Client: The target is a TIGR01244 family phosphatase from Alphaproteobacteria.

Target sequence: MKIETVSHKYAVSGQIVPEDVRVIAQAGYKTIVCMRPDGEAADQPRFDDIARAASGFEVKAAYVPVSGSATRSQLMQFRDVCEHLPKPVLGYCNSGARATSIYRASR

Starting nanobody, numbered sequentially: QVQLQESGGGLVQAGGSLRLSCAASGYTPFINRMGWYRQAPGKEREFVAAINFDGSTSYADSVKGRFTISRDNAKNTVYLQMNSLKPEDTAVYYCAARTIVYNHGDYWGQGTQVTVSS

Folding the sequences together gives this model.
């Protein structure tokens, strides 16, 4: 797992596994946002499994699945996450590219 | 935490109409789907209608063409317009909400009784 900082309040990574959540919490992240739709790959962890692990460390988890470019509705949901949930936020998808793009589009 | 309050239930004659309302409060910016389920005595709770944050809707086959779900974004409220009601629509109607923030299941209201008499 590799975390890439985008701003003081937001970082991105590629796909994570439930076991990564301990390290993410220890690094000080308070919210995880999944931008990868469940079912993109056969070996992909489900969002619910990541979210359940996050709840064990009092880390919030939100699901904003994006295929390709984010829609207006998805941008609004992402902005609401960044505005109302605890910071800093870790966004993830398959590679981190969607997580980076939605953040930059939401500013 | 999302709280849901249903209203608009009651007794109506077959062929009549009712409009149910479900007002959401609390953590409402994260709601991505709201909908209605119903449960008649001795039966399992069944899906009736839902509306997503993007405005798309879905309906159970048994209510298509008779029921319409709609949303008032300013009031965080969804409505179920029920026309051409039949005795078999008699049930407790429950509002449900799903959020983008993980919560071990959907949020549910307490239910409102709809009774359709012949």
């Amino acid at each position: 797992m590799k975390i890439e900082t985008v701003s003081h309040k937001y970082a991105v990574s590629g796909q994570i596994v439930p076991e990564d959540v301990r390290v993410i919490a220890q690094a000080g992240y308070k919210t995880i946002v999944c931008m990868r739709p469940d079912g993109e790959a056969a070996d992909q962890p489900r969002f619910d499994d990541i979210a359940r692990a996050a709840s064990g460390f009092e880390v919030k988890a939100a699901y904003v699945p994006v295929s390709g470019s984010a829609t207006r509705s998805q941008l609004m949901q992402f902005r609401d996450v960044c505005e109302h949930l605890p910071k800093p936020v870790l966004g993830y998808c398959n590679s981190g590219a969607r997580a980076t793009s939605i953040y930059r589009a939401s500013r | 935490q999302v709280q849901l309050q249903e209203s608009g239930g009651g007794l109506v004659q077959a062929g009549g109409s009712l409009r149910l309302s479900c007002a959401a409060s609390g953590y409402t910016p994260f709601i991505n789907r709201m909908g209605w389920y119903r449960q008649a005595p001795g039966k399992e709770r069944e899906f009736v209608a839902a509306i997503n944050f993007d405005g798309s809707t879905s309906y159970a086959d048994s209510v298509k063409g008779r029921f319409t779900i709609s949303r008032d974004n300013a009031k965080n409220t969804v409505y179920l317009q029920m026309n051409s009601l039949k005795p078999e629509d008699t049930a407790v109607y429950y509002c449900a909400a799903r959020t983008i923030v993980y919560n071990h299941g959907d949020y549910w209201g307490q239910g409102t009784q709809v009774t359709v008499s012949s």

Consultant: All structures and outcomes here are computed predictions, not measurements.

Client: What does N32→K + V101→T do to the nanobody?

Consultant: It ranks far lower than the start, which remains the incumbent. Originally, N32 in CDR1 grazes target Q77, and V101 in CDR3 rests against target L85. The variant has no reliable predicted placement. Adding charge and polarity at these spots may be unfavorable, but the two effects cannot be separated.

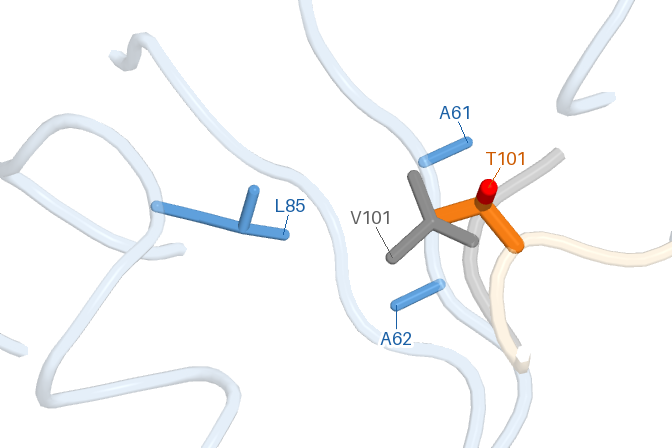
V101→T near target A61, A62 and L85, with the old side chain gray, the new one orange and target residues blue. In every panel, a dashed line is a polar contact in that particular model; the text follows the consensus of the predictions, so the two can differ.

Client: How about D54→T + Y102→W?

Consultant: The predicted effect is neutral, and neither is kept. In CDR2, position 54 loses a faint contact with target S73. In CDR3, Y102 lies against target F47, A51, R52 and A61, and its backbone hydrogen-bonds to that of A61. Tryptophan preserves all this, reaches target S55 and hydrogen-bonds to target D48. The larger ring evidently fits, though the pair brings no net gain.

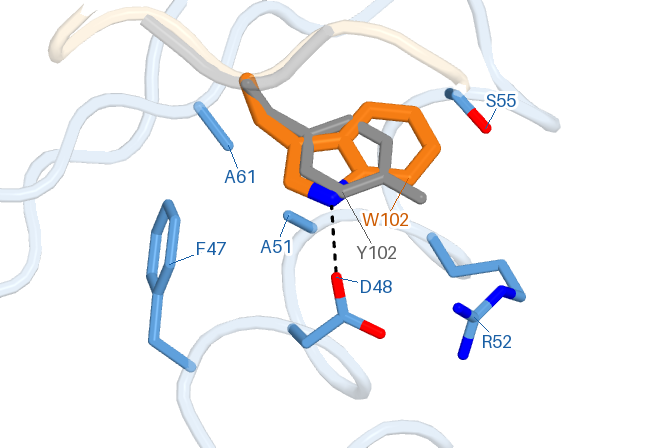
Y102→W with target F47, D48, A51, R52, S55 and A61.

Client: And F53→E + V101→M?

Consultant: Binding is predicted to weaken greatly. In the incumbent, the CDR2 residue F53 leans on target S73 and Q77, while V101 meets target L85. The variant cannot be placed with confidence. Swapping a ring for a charge could cost packing, as could swapping compact valine for flexible methionine.

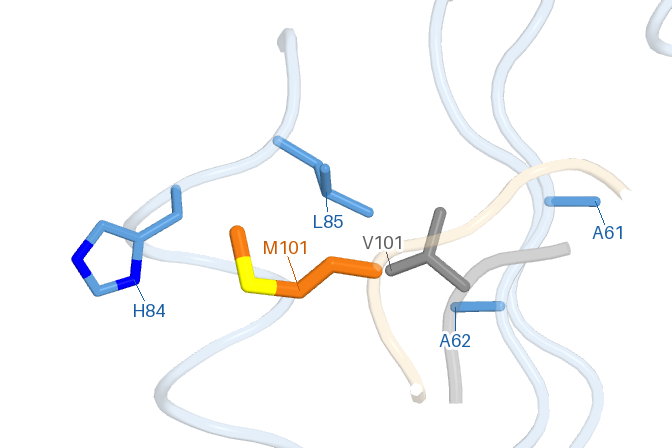
V101→M beside target A61, A62, H84 and L85.

Client: What happens with Y27→F + F53→L?

Consultant: It ranks about level, so the incumbent stays. In CDR1, position 27 gives up light contacts with target H84 and L85. Leucine at 53 holds target Q77 but not S73, and binder Y102 loses its packing against target A61. A smaller hydrophobic residue seems tolerable at 53, at least in this pairing.

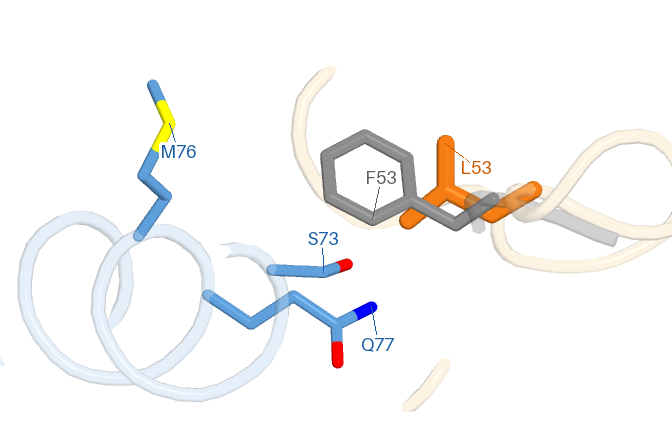
F53→L next to target S73, M76 and Q77.

Client: What about Y27→W alone?

Consultant: This substitution is expected to enhance affinity, and it gives us a new incumbent. Tyrosine skims target H84 and L85, whereas tryptophan skims target K60. Such light contacts do not explain the gain.

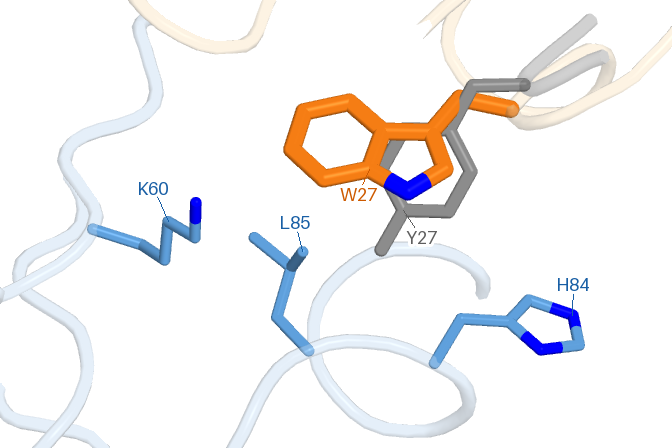
Y27→W with target K60, H84 and L85.

Client: With W27 in place, how does P29→H + Y102→G fare?

Consultant: It ranks lower and is dropped. In CDR1, position 29 moves its contact from target D80 to target H84. Glycine at 102 retains the backbone hydrogen bond to target A61 but has no side chain to cover target F47, A51 and R52. Uncovering that patch is the likely cost.

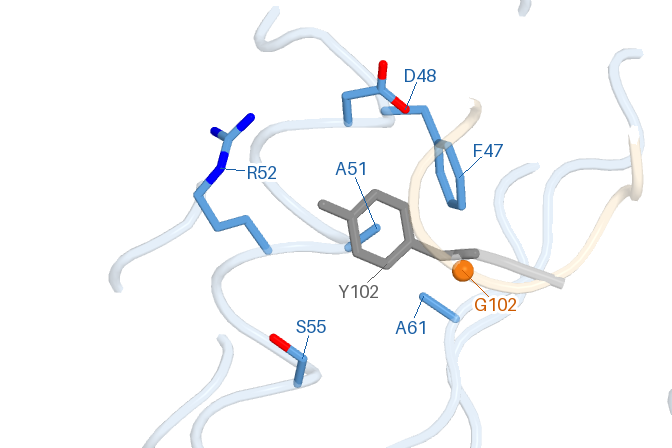
Y102→G facing target F47, D48, A51, R52, S55 and A61.

Client: What does P29→G + I100→G + Y102→P give?

Consultant: A strongly negative predicted effect, with no dependable bound arrangement. In the incumbent, P29 touches target D80, I100 in CDR3 touches target Q77, and the backbones of I100 and Y102 hydrogen-bond to target Y63 and A61 along a strand. Glycines remove packing and loosen loops, while proline restricts the backbone, so any of these could contribute.

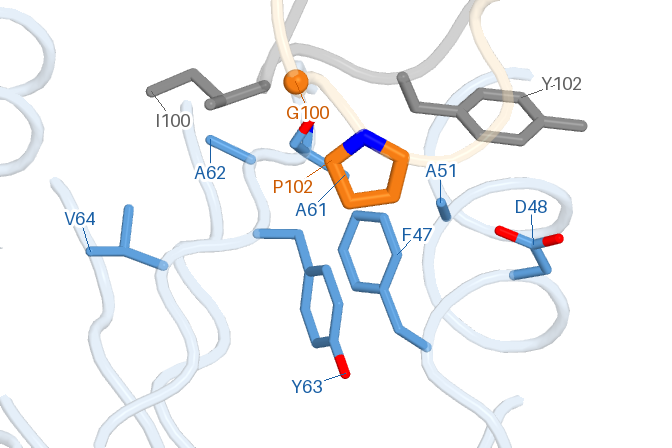
Y102→P and I100→G, overlaid on the earlier design's pose, near target F47, A51, A61 and Y63.

Client: And I100→F by itself?

Consultant: Affinity is expected to fall sharply. Isoleucine sits against target Q77 while its backbone pairs with target Y63, and with phenylalanine the complex becomes uncertain. Both are hydrophobic, so shape probably matters: a broad ring may not fit where the backbones approach so closely.

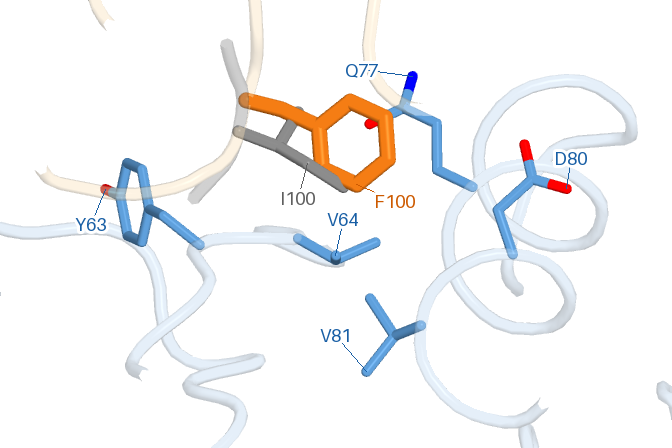
I100→F among target Y63, V64, Q77, D80 and V81.

Client: What if the step is just Y102→G?

Consultant: That ranks far below the incumbent. The tyrosine that covers target F47, A51, R52 and A61 is gone, and no convincing placement emerges. The same substitution does less damage alongside P29→H, which suggests that binder H29 partly offsets the loss.

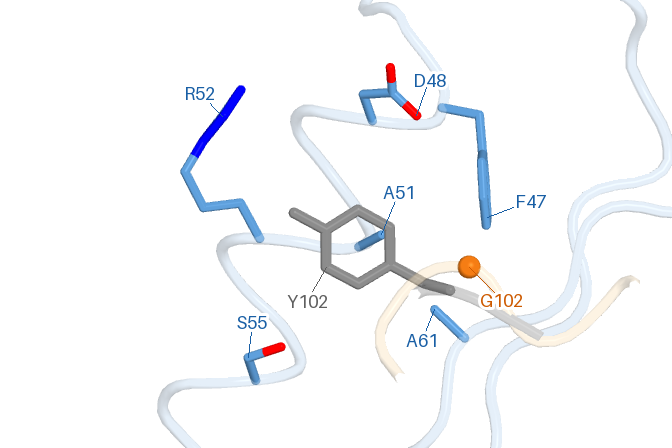
Y102→G with target F47, D48, A51, R52, S55 and A61.

Client: How does D54→Y do?

Consultant: It is predicted to weaken binding severely. Binder D54 has no persistent contact with the target in the incumbent, yet the tyrosine variant has no trustworthy placement. Contacts don't account for this. Since threonine is tolerated in an earlier pair, bulk may be the problem.

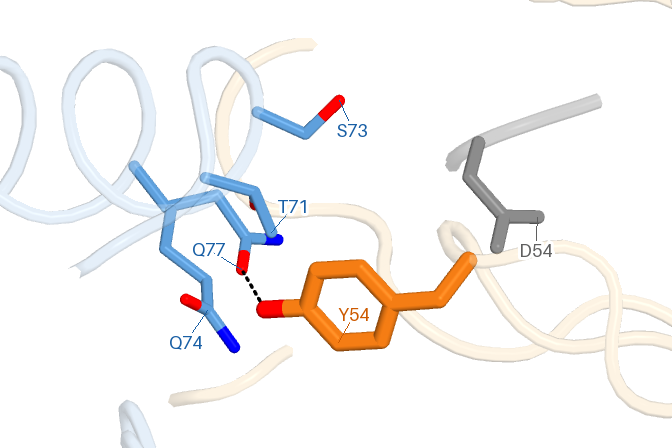
D54→Y near target T71, S73, Q74 and Q77.

Client: And Y102→P alone?

Consultant: The predicted effect is heavily negative, and the binding arrangement is unresolved. Proline removes the ring lying against target F47, A51 and R52. It also lacks a backbone NH and constrains the chain, which plausibly disrupts pairing with target A61.

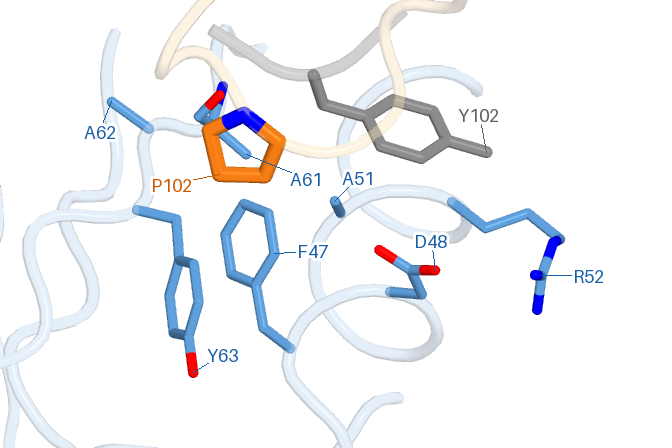
Y102→P, overlaid on the earlier design's pose, near target F47, A51, R52 and A61.

Client: What comes of I100→Q?

Consultant: It ranks much lower, with no reliable model of the complex. Glutamine could in principle keep the backbone bond to target Y63, but it replaces a branched, nonpolar contact against target Q77 with a flexible, polar side chain. Together with the phenylalanine result, this suggests that both shape and hydrophobicity count here.

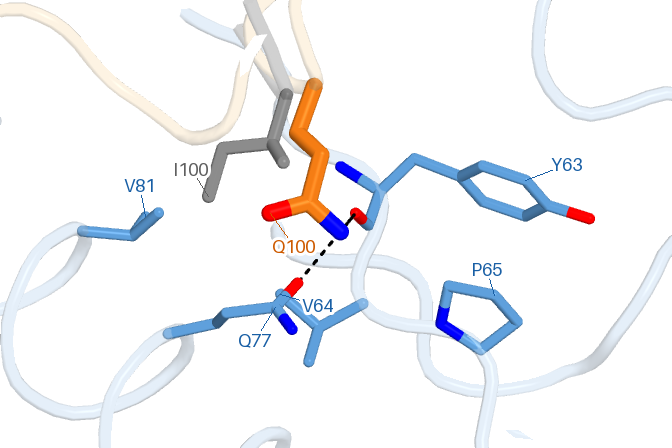
I100→Q among target Y63, V64, P65, Q77 and V81.

Client: Within CDR3, what about V101→L + N103→P + H104→F?

Consultant: The combination is expected to reduce affinity, so it is not kept. Leucine holds target L85 and adds target A62. Position 103 makes no lasting contact before or after. At 104, a glancing touch on target S55 becomes packing against target F47 and Y63, but binder Y102 loses F47. The two binder rings may be competing for one surface.

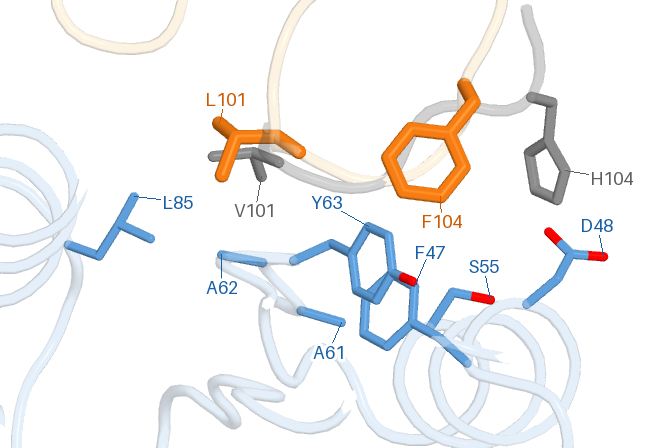
V101→L and H104→F with target F47, A62, Y63 and L85.

Client: And P29→E + F53→R + I100→V?

Consultant: Binding is predicted to weaken markedly. Glutamate only brushes target D80 and H84, and its charge may be repelled by D80. Arginine keeps target Q77 but loses S73. Valine preserves the backbone bond to target Y63 yet no longer reaches Q77. Packing thins at every changed site, so no single substitution can be blamed.

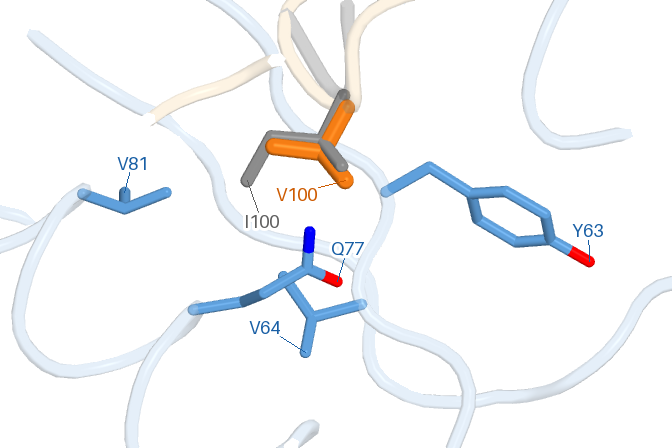
I100→V beside target Y63, V64, Q77 and V81.

Client: How does P29→H + Y102→G + N103→P compare?

Consultant: It ranks higher and becomes the incumbent, with W27 retained. H29 trades target D80 for H84, and G102 keeps the backbone bond to target A61. Where N103 has no stable contact, proline settles against target A51 and R52, although binder V101 loses target L85.

The same step without N103→P ranks lower, so proline makes the difference in this setting. It seems to take over part of the surface that tyrosine vacates, and may also stiffen the loop. With Y102 still present, P103 makes no such contact.

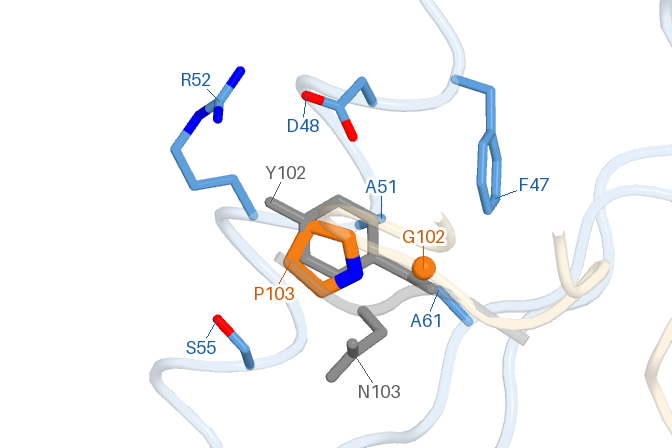
Y102→G and N103→P against target F47, D48, A51, R52, S55 and A61.

Client: From this incumbent, what does H104→F do?

Consultant: Its predicted effect is negative, and H104 stays. Histidine only grazes target D48 and R52, whereas phenylalanine nestles against target F47, D48 and Y63, with a backbone hydrogen bond to D48. However, binder F53 loses target Q77. The local gain may come at the expense of the fit elsewhere.

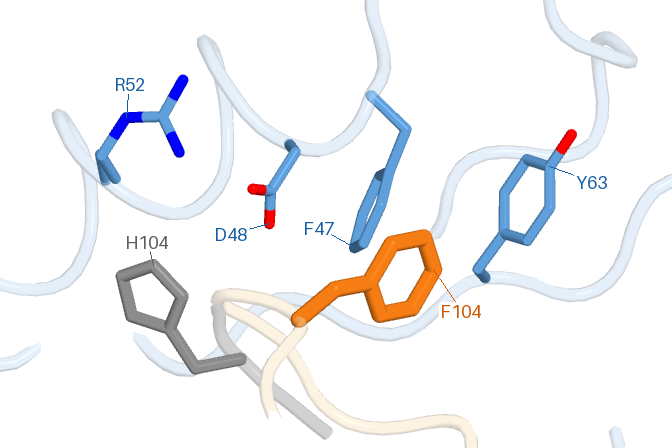
H104→F with target F47, D48, R52 and Y63.

Client: What about H29→M + F30→L + P103→F?

Consultant: Affinity is expected to drop steeply, and the variant cannot be positioned reliably. In the incumbent, H29 meets target H84, its CDR1 neighbor F30 spans target D80, H84 and L85, and P103 meets target A51 and R52. Losing the CDR1 rings or the proline's rigidity could be responsible, but this step cannot say which.

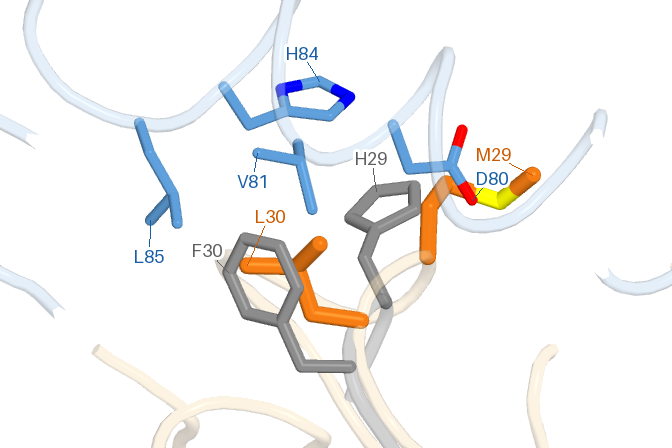
F30→L and H29→M near target D80, V81, H84 and L85.

Client: And H104→P?

Consultant: It ranks far lower. Proline makes firmer contact with target D48 and R52 than histidine does, but binder P103 comes away from target A51 and R52, and binder F53 from target M76. Consecutive prolines may force the loop into a less suitable shape.

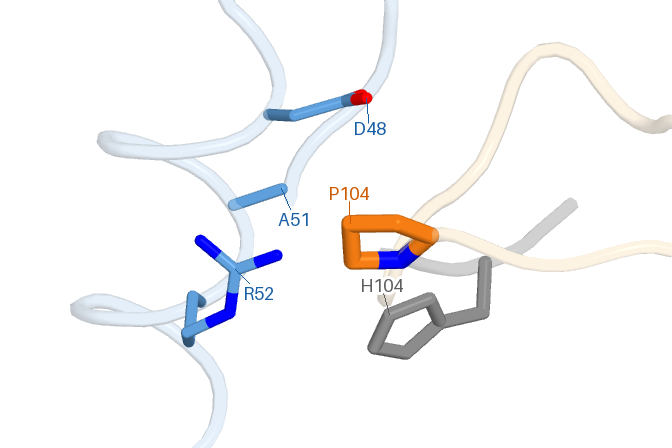
H104→P beside target D48, A51 and R52.

Client: What does H104→F + G105→K give?

Consultant: It is predicted to strengthen binding greatly, and both substitutions are kept. Replacing histidine's light touch on target D48 and R52, F104 again lies against target F47, D48 and Y63, with its backbone bonded to D48. This time binder F53 keeps target Q77, and binder N32 gains a hydrogen bond to it.

Because H104→F alone ranks lower, G105→K is what turns the result, although neither glycine nor lysine holds a contact with the target. Replacing flexible glycine may steady CDR3, or the charge may act at a distance. Lysine is untested without F104.

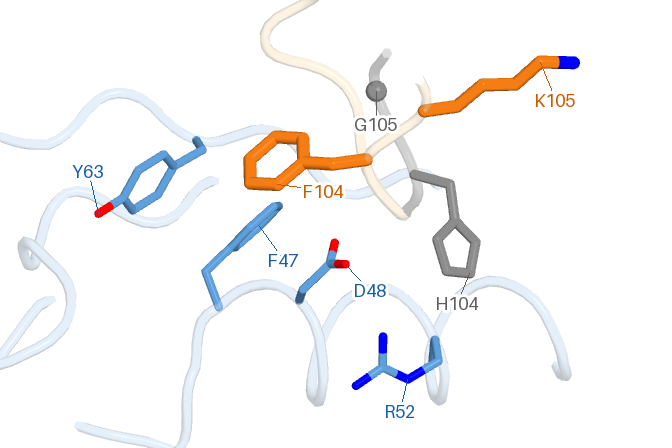
H104→F and G105→K near target F47, D48, R52 and Y63.

Client: Which design is best overall?

Consultant: This last incumbent, which carries Y27→W + P29→H + Y102→G + N103→P + H104→F + G105→K. It ranks far higher than the start, and its interface is predicted with confidence.

Final sequence: QVQLQESGGGLVQAGGSLRLSCAASGWTHFINRMGWYRQAPGKEREFVAAINFDGSTSYADSVKGRFTISRDNAKNTVYLQMNSLKPEDTAVYYCAARTIVGPFKDYWGQGTQVTVSS

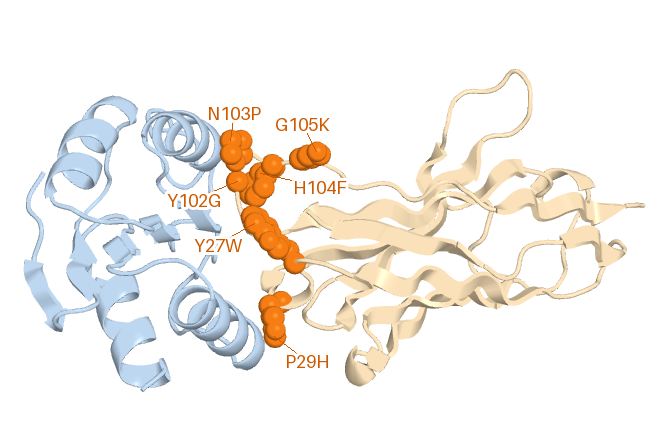
The whole final complex, with the target pale blue, the binder pale orange and side chains that differ from the start as orange spheres.

Client: So what does this target want from a binder?

Consultant: The predictions favor a CDR3 that pairs with the target's strand, through backbone bonds from binder 100 to Y63 and from binder 102 to A61. Isoleucine is the preferred side chain at 100. The neighboring target helix, from F47 to S55, needs covering, either by an aromatic ring at 102 or, better, by G102, P103 and F104 supported by K105.

Along the target's other helix, they favor the binder rings H29 and F30 near D80 and H84, a hydrophobic residue such as F53 against S73, M76 and Q77, and polar N32 bonding to Q77. W27 also helps, for unclear reasons.

They disfavor phenylalanine or glutamine at binder 100, proline at 102 or 104, tyrosine at 54, and glycine at 102 with nothing to replace the ring. Charged residues at 29, 32 and 53 are suspect, though they appear only in combinations. Above all, judge CDR3 substitutions together, since one that lowers predicted affinity alone can belong in the best design once its neighbor changes.